# A nanobody against the exposed sheet of YbeY

The nanobody covers a patch of β-sheet on endoribonuclease YbeY from the Patescibacteria group. This surface offers aromatic and aliphatic side chains, a few acidic groups and backbone available for hydrogen bonding, with helices along its borders. All structures and outcomes here are computational: a predicted interface, not an assay, decides how each variant fares.

Target sequence: MNSLWEKLKNRVLGRKYDLSLFFLPEKEMRRLNSTYRKKDYPANVLSFPLSKTAGEILINSFYKRKVKASTYLFIHSLLHLKGLGHGKRMSETETRMLRAIYPERYEAIMKEFFVSE

Starting nanobody: QVQLVESGGGLVQPGGSLRLSCAASGRNFNKRAINWVRQPPGKGLEWVSGIMALTKATVYADSVEGRFTIIRDNDKKMVYLQMTSLKTEDTAVYYCAKDSESSYYSVDGLDSEGQGTQVTVSS

Modelled complex:
Amino acid sequence: MNSLWEKLKNRVLGRKYDLSLFFLPEKEMRRLNSTYRKKDYPANVLSFPLSKTAGEILINSFYKRKVKASTYLFIHSLLHLKGLGHGKRMSETETRMLRAIYPERYEAIMKEFFVSE
Amino acid sequence: QVQLVESGGGLVQPGGSLRLSCAASGRNFNKRAINWVRQPPGKGLEWVSGIMALTKATVYADSVEGRFTIIRDNDKKMVYLQMTSLKTEDTAVYYCAKDSESSYYSVDGLDSEGQGTQVTVSS
Repeated sequence: MNSLWEKLKNRVLGRKYDLSLFFLPEKEMRRLNSTYRKKDYPANVLSFPLSKTAGEILINSFYKRKVKASTYLFIHSLLHLKGLGHGKRMSETETRMLRAIYPERYEAIMKEFFVSE
Repeated sequence: QVQLVESGGGLVQPGGSLRLSCAASGRNFNKRAINWVRQPPGKGLEWVSGIMALTKATVYADSVEGRFTIIRDNDKKMVYLQMTSLKTEDTAVYYCAKDSESSYYSVDGLDSEGQGTQVTVSS
């Protein structure tokens, strides 16, 4: 985990949270999305709480070299593991966190995921 | 908090098979992804494969895809690496490690403290 992502994880989940993360091929992201979410399309990211202090994040490897996009997906997943659902609170928190990292690009980054879904 | 001990290495001919074991002791094994990494003679560490604790999702380096299988038994606190179609380039000391989530395609952030197990593929 790079130093930015480690800081984000520690801020949202705490230093003692056991976080595991893989980048997976699109085919595996589709299979897992079907198995656990009953959706027949490849997910961009999936997150799975193990406990209050442990969880797993799986990111579509399409985004592995797309640093800004994968950072957004990582933030999104951290907030899910924290217990936020989709809605205004998550959207506002994502925006604030992403803006702090990419003050000029955060809107463009987030639009990529709203439009493509 | 978790200690990992590797075993099962040995001398094998090219094309052969070998199964490595990673035995865990202590707490938190069932909370962490586990990885296999290797160090070929005179080279740095190379990531080989990883497996998640809950989903059991697996990932492999391109060089071993289709030949190696990572397997996890949370009840026995064991991870295995089933190696088939071994090549001389697979010769290395193999380690299991935790906490490589952000570096699954590189060895940055690995927490291996075991002695490793030697695999030698030679005629």

Numbering is sequential along each chain and follows no antibody scheme. Each step mutates the current lead, which is initially the starting nanobody.

## The strand around target Phe22

Step 1 changes asparagine 28 to lysine and tyrosine 104 to isoleucine, giving a binder predicted to be neither stronger nor weaker than the current lead. Lys28 forms a salt bridge with target Asp18, where asparagine has no stable partner. Ile104 trades a glancing contact with target Phe23 for packing against Phe22. These contacts bring no evident benefit, and neither mutation is kept.

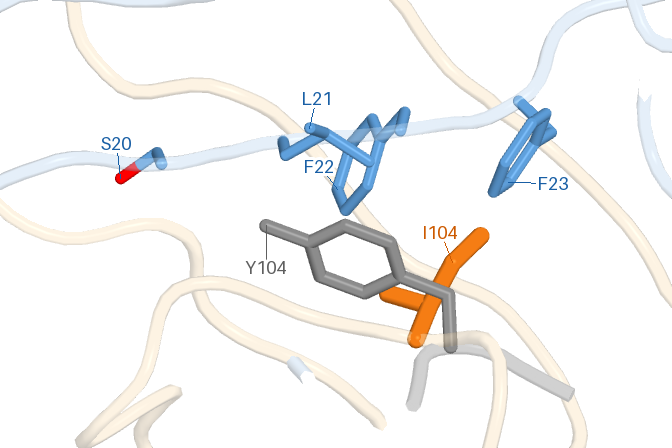
Tyrosine 104 to isoleucine beside target Phe22 and Phe23, with the old side chain gray, the new one orange and target residues blue. The close-ups each come from a single predicted structure, whose polar contacts are dashed; the text follows the consensus of the predictions, so the two can differ.

Step 2, asparagine 30 to tryptophan with valine 59 to tryptophan, is expected to make the nanobody a far looser binder. In the lead, Val59 rests on target Phe22, while Asn30 only grazes target Leu50. The variant cannot be placed reliably. An indole may be too large for the valine's space, although either mutation could be responsible.

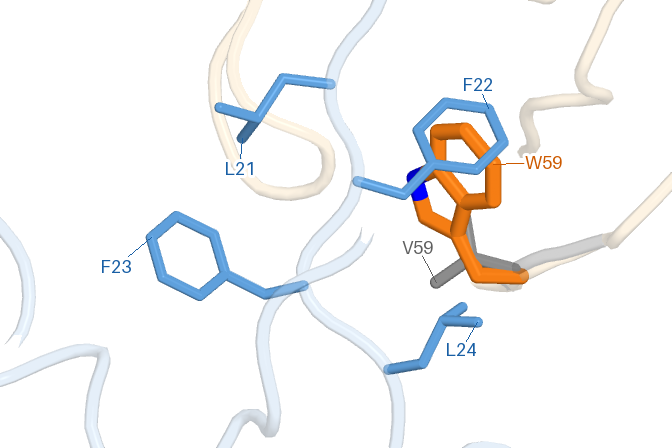
Valine 59 to tryptophan, laid onto the earlier design's pose near target Phe22 and Leu24.

Step 3 pairs valine 59 to tryptophan with tyrosine 104 to arginine, and the prediction is sharply reduced binding. No dependable pose remains to show whether Arg104 keeps the tyrosine's faint contact with target Phe23. Trp59 is common to this step and the previous one, which suggests crowding at target Phe22 without isolating it.

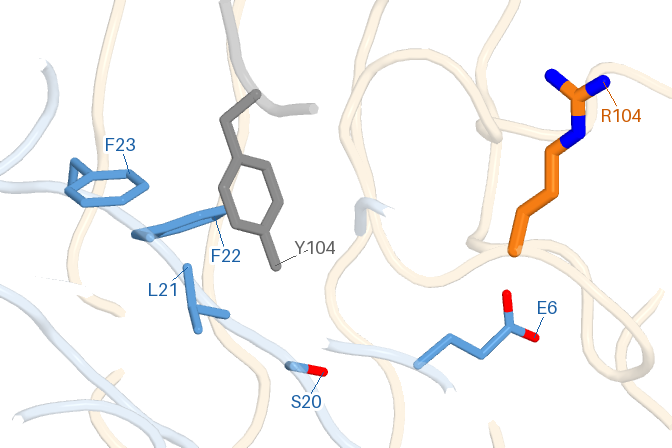
Tyrosine 104 to arginine, laid onto the earlier design's pose near target Glu6, Phe22 and Phe23.

## The target's amino terminus and the middle of the sheet

In step 4, the variant with glutamate 101 to aspartate and serine 102 to isoleucine performs on par with the current lead in the model. Binder position 101 gives up packing against target Met1 and Leu19 and sits near the like-charged Glu6. Ile102, replacing a serine that skims target Leu21, reaches target Met1, Trp5, Leu19 and Phe74. Hydrophobic gain may offset repulsion, and the lead stays unchanged.

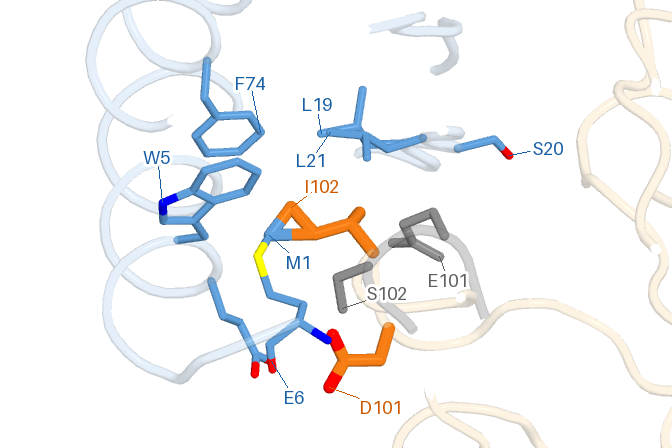
Serine 102 to isoleucine and glutamate 101 to aspartate among target Met1, Trp5, Glu6, Leu19 and Phe74.

With methionine 52 to phenylalanine and glutamate 101 to tryptophan in step 5, the modelled complex seems far more loosely bound. The lead's Met52 lies among target Ser20, Leu21, Phe22, Glu56 and Leu58, where a flexible chain may fit better than a rigid ring. Trp101 could also crowd target Met1 and Leu19, but the variant's position is too uncertain to tell.

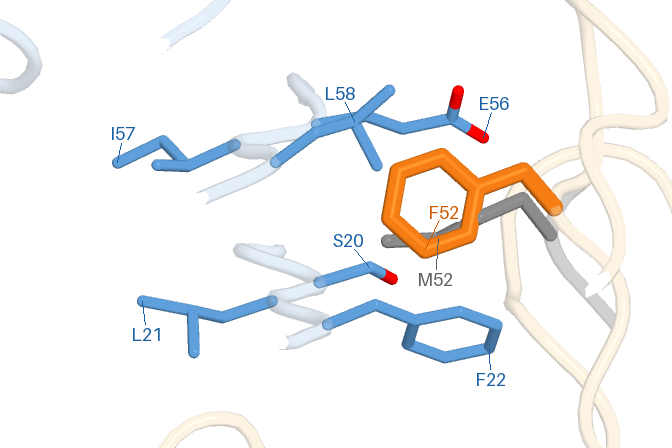
Methionine 52 to phenylalanine amid target Ser20, Phe22, Glu56 and Leu58.

## The flanks at target Asp18 and Phe23

Step 6 builds arginine 32 to threonine and glycine 50 to proline into the current lead, yielding a much weaker predicted binder. Threonine cannot reproduce the arginine's salt bridge to target Asp18. Binder Gly50 hardly meets target Phe22, but proline there could distort the nanobody's own strand. With no trustworthy pose, both explanations remain open.

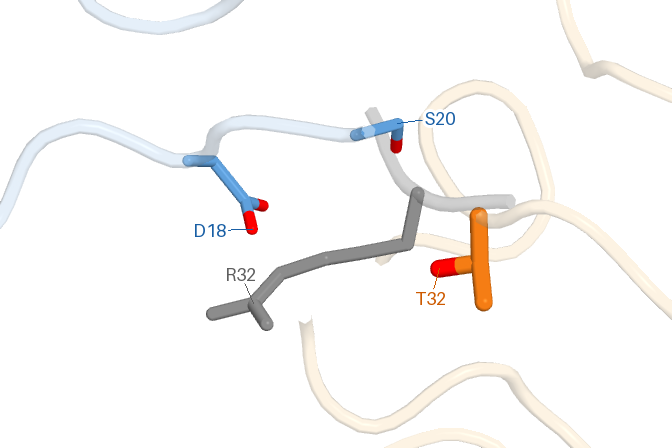
Arginine 32 to threonine next to target Asp18 and Ser20.

Step 7, lysine 31 to isoleucine with tyrosine 105 to asparagine, is predicted to make the binder tighter. Ile31 keeps the lysine's contact with target Ala54 and adds packing against Asp18. Where Tyr105 only brushes target Phe23 and Lys64, the smaller Asn105 settles against Phe23 and hydrogen bonds to its backbone. Elsewhere, binder Thr55 reaches target Tyr36, and binder Tyr104 reaches target Trp5. Either mutation may drive the gain, and both pass into the new lead.

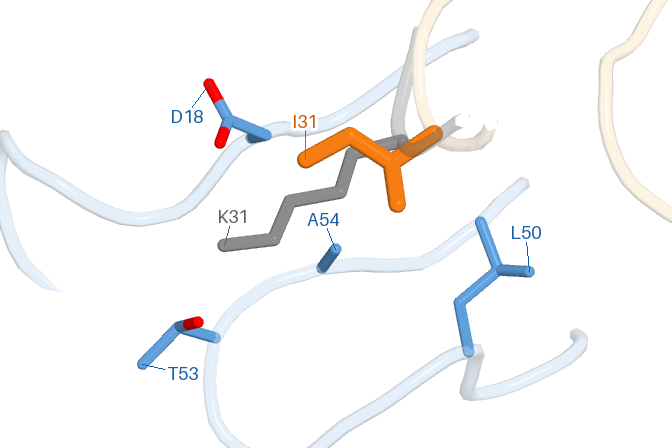
Lysine 31 to isoleucine near target Asp18, Leu50 and Ala54.

## The patch at target Tyr36, Phe48 and Leu50

Step 8 examines threonine 55 to tryptophan with threonine 58 to tyrosine, and computed binding falls steeply. The lead's Thr55 touches target Tyr36 and Phe48 and hydrogen bonds to Glu56 through both backbone and side chain, whereas Thr58 scarcely reaches target Leu24. The variant has no well-defined placement. Replacing the small, bonded Thr55 with an indole is a plausible cause.

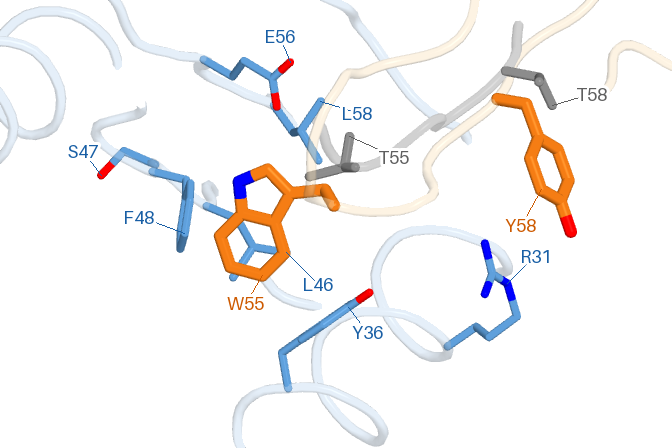
Threonine 55 to tryptophan and threonine 58 to tyrosine, with target Tyr36, Phe48, Glu56 and Leu58.

In step 9, the variant with leucine 54 to phenylalanine and tyrosine 104 to glycine is predicted to perform better than the current lead. Phe54 retains the leucine's contact with target Leu50 and its backbone hydrogen bond to Glu56, while adding aromatic packing with target Tyr36 and Phe48. Gly104 sheds the tyrosine's contacts with target Asn2, Trp5, Leu21 and Phe23 but bonds backbone to backbone with Leu21, perhaps because the loop can approach more closely.

Binder Ile31, Asn35 and Ser102 also gain contacts with target Leu50, Phe22 and Met1, respectively, while binder Arg32 loses its packing against target Asp18 but keeps the salt bridge. Both mutations are carried forward, with their separate contributions unresolved.

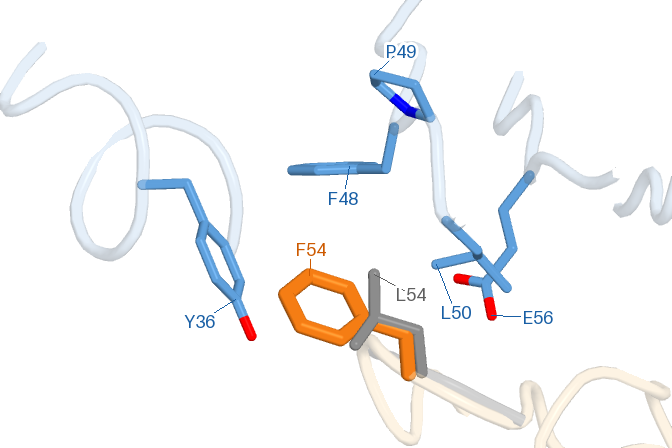
Leucine 54 to phenylalanine beside target Tyr36, Phe48 and Leu50.

With isoleucine 31 to phenylalanine and alanine 33 to isoleucine in step 10, the predicted complex seems much looser. In the lead, Ile31 fits against target Asp18, Leu50 and Ala54, and Ala33 lies on target Phe22 with its backbone bonded to Ser20. No convincing arrangement emerges for the variant, suggesting that one or both sites lack room for extra bulk.

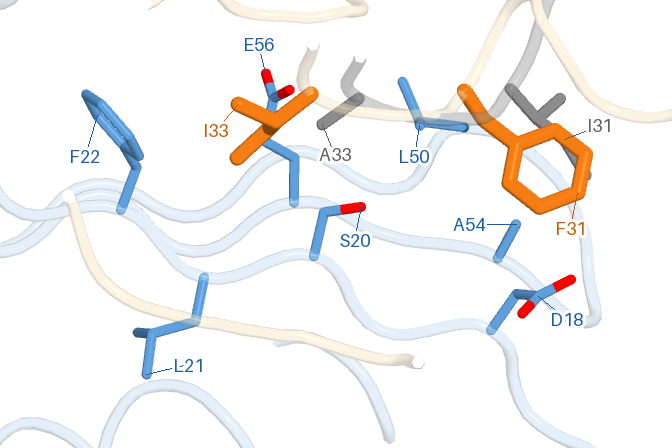
Isoleucine 31 to phenylalanine and alanine 33 to isoleucine, with target Asp18, Ser20, Phe22 and Leu50.

## Hydrogen bonds along the target's strands

Step 11 introduces serine 100 to tyrosine and asparagine 105 to aspartate, and the variant is the weaker binder by prediction. Tyr100 covers target Met1 and Leu19, where serine makes little contact, but Asp105 loses hold of target Phe23. Aspartate lacks the amide's hydrogen bond donor, which may explain this. The bond from binder Gly104 to target Leu21 also disappears, as does packing by binder Asn35 and Ser102.

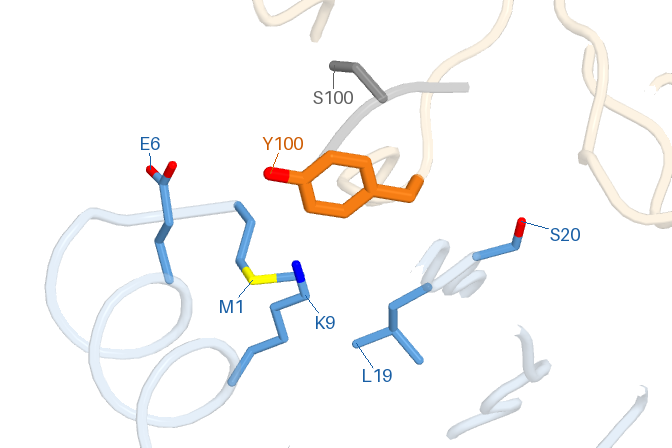
Serine 100 to tyrosine near target Met1 and Leu19.

Step 12, glycine 50 to asparagine with phenylalanine 54 to methionine, is expected to loosen binding greatly. Methionine removes the ring that meets target Tyr36, Phe48 and Leu50, and the variant finds no reliable orientation. Since earlier leads accommodate leucine at binder position 54, the added side chain at position 50, close to target Phe22, may be the larger problem.

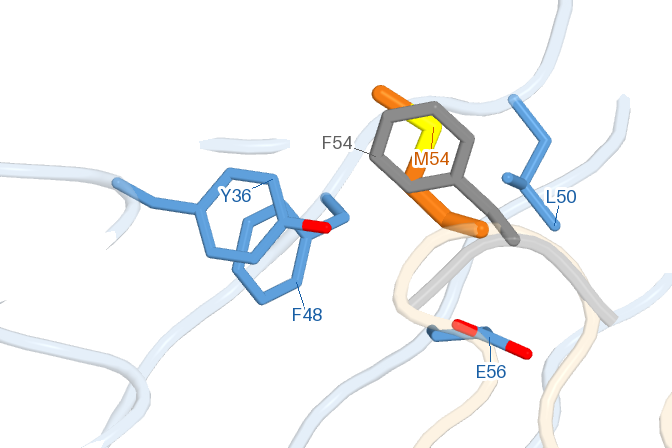
Phenylalanine 54 to methionine beside target Tyr36, Phe48 and Leu50.

Step 13 tests alanine 33 to asparagine with glutamate 101 to aspartate, and the predicted effect is a large loss of binding. In this lead, Glu101 forms a salt bridge with target Lys9 while lying near Glu6, and a shorter acid might not reach the lysine. The variant's geometry is unresolved. Asp101 is tolerated in the different setting of step 4, so suspicion leans toward Asn33 crowding target Ser20 and Phe22.

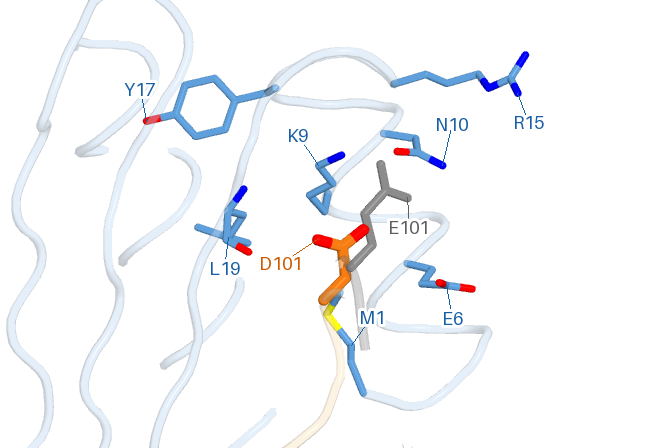
Glutamate 101 to aspartate near target Glu6 and Lys9.

In step 14, the variant with threonine 55 to asparagine and glycine 104 to leucine performs far worse than the current lead in the model. Both mutations replace hydrogen-bonded residues, Thr55 at target Glu56 and Gly104 at target Leu21. Asparagine may misplace the polar group and leucine may obstruct the backbone's approach, but there is no credible pose to confirm either.

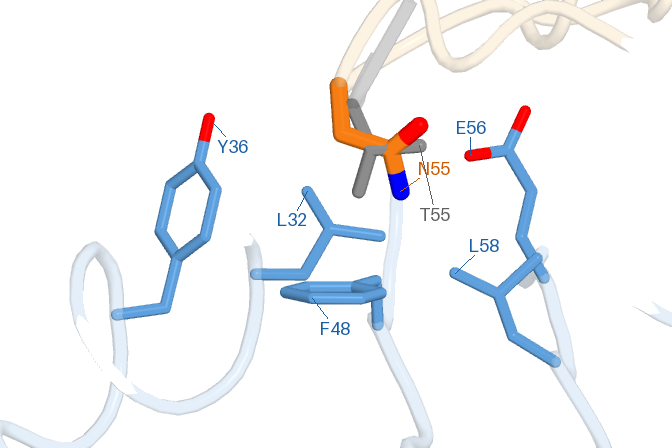
Threonine 55 to asparagine among target Tyr36, Phe48 and Glu56.

## The rim from target Asp18 to Leu58

With asparagine 28 to glycine and arginine 32 to alanine in step 15, the modelled complex seems about as tightly bound as the current lead. Binder position 28 has no lasting contact in either form. Ala32 forfeits the salt bridge to target Asp18, and binder Ala33 loses its bond to target Ser20, while binder Ser102 gains contact with target Leu21. The salt bridge appears dispensable here, but the mutations are not adopted.

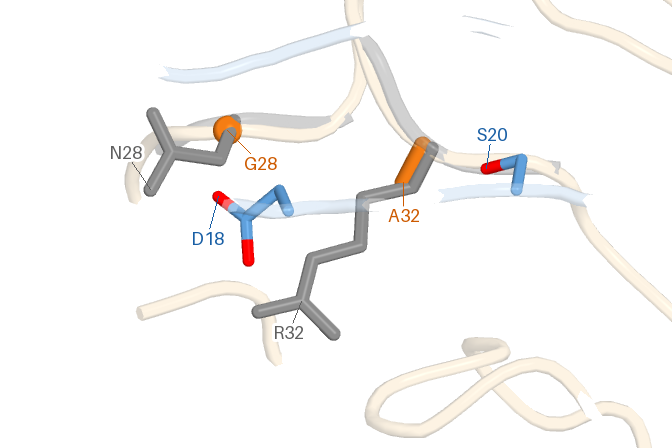
Arginine 32 to alanine and asparagine 28 to glycine, with target Asp18 and Ser20.

Step 16 changes isoleucine 31 to aspartate and glycine 104 to tyrosine, producing a weaker predicted binder. Asp31 keeps contact with target Ala54 but loses Leu50 and Asp18, consistent with an acid suiting neither a hydrophobic nor an acidic neighbor. Tyr104 leans on target Met1, Leu21 and Phe23 in place of the backbone bond, and binder Asn35 parts from target Phe22.

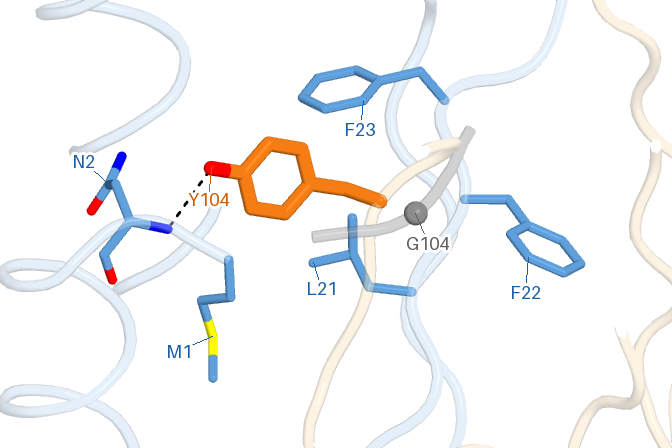
Glycine 104 to tyrosine beside target Met1, Leu21 and Phe23.

Step 17, alanine 57 to valine with aspartate 99 to leucine, is computed to make the binder looser. Val57 extends the alanine's contact with target Leu58 to Leu24 and Leu32. Leu99 finds no consistent partner, whereas aspartate lightly touches target Ser20 and Leu21. Binder Ile31, Asn35 and Phe54 lose target Leu50, Phe22 and Tyr36, respectively, suggesting a shift that outweighs the local gain.

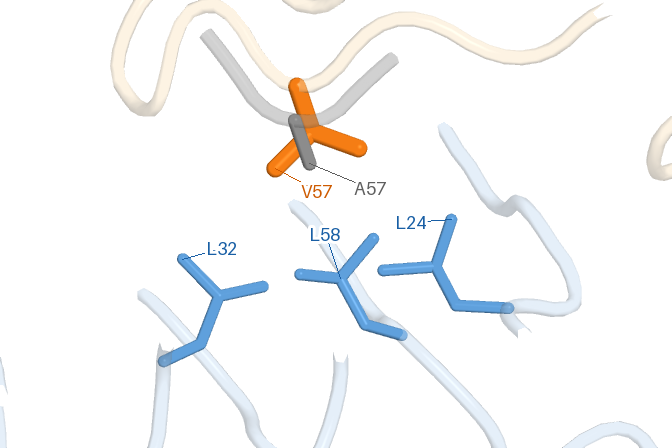
Alanine 57 to valine near target Leu24, Leu32 and Leu58.

## The whole interface

The best design is the lead from step 9, carrying lysine 31 to isoleucine, leucine 54 to phenylalanine, tyrosine 104 to glycine and tyrosine 105 to asparagine. Its predicted binding is far better than that of the start, and its interface is modelled with moderate confidence.

Final nanobody: QVQLVESGGGLVQPGGSLRLSCAASGRNFNIRAINWVRQPPGKGLEWVSGIMAFTKATVYADSVEGRFTIIRDNDKKMVYLQMTSLKTEDTAVYYCAKDSESSGNSVDGLDSEGQGTQVTVSS

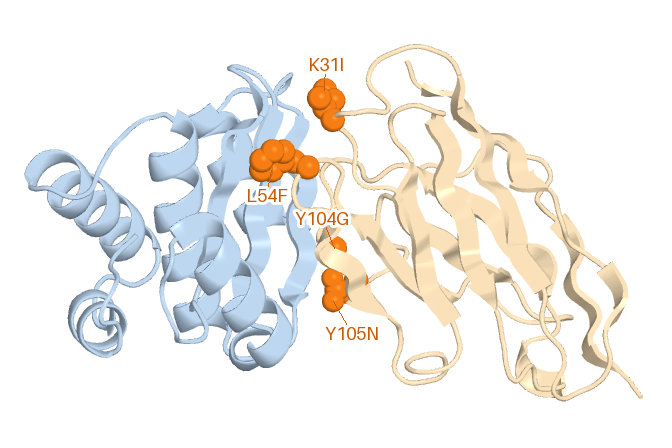
The final complex, with the target pale blue, the binder pale orange and side chains that differ from the start as orange spheres.

Because the mutations come in pairs, preferences at single positions are inferences. At the center, the predictions favor flexible Met52 and compact Ala33, Gly50 and Val59 on the binder, arranged around target Phe22. Binder residues 53 to 55 hold target Glu56 through backbone hydrogen bonds, with a small hydroxyl side chain at 55 and an aromatic ring at 54 facing target Tyr36, Phe48 and Leu50. On the flanks, the favored binder residues are an aliphatic one at 31, glycine at 104 against the backbone of target Leu21, and a neutral amide at 105 for the backbone of target Phe23. Salt bridges to target Asp18 seem to matter little.

The predictions disfavor variants with bulkier residues at binder positions 33, 50, 52, 55 and 59, acids at 31 and 105, and extra peripheral packing that comes at the cost of established contacts.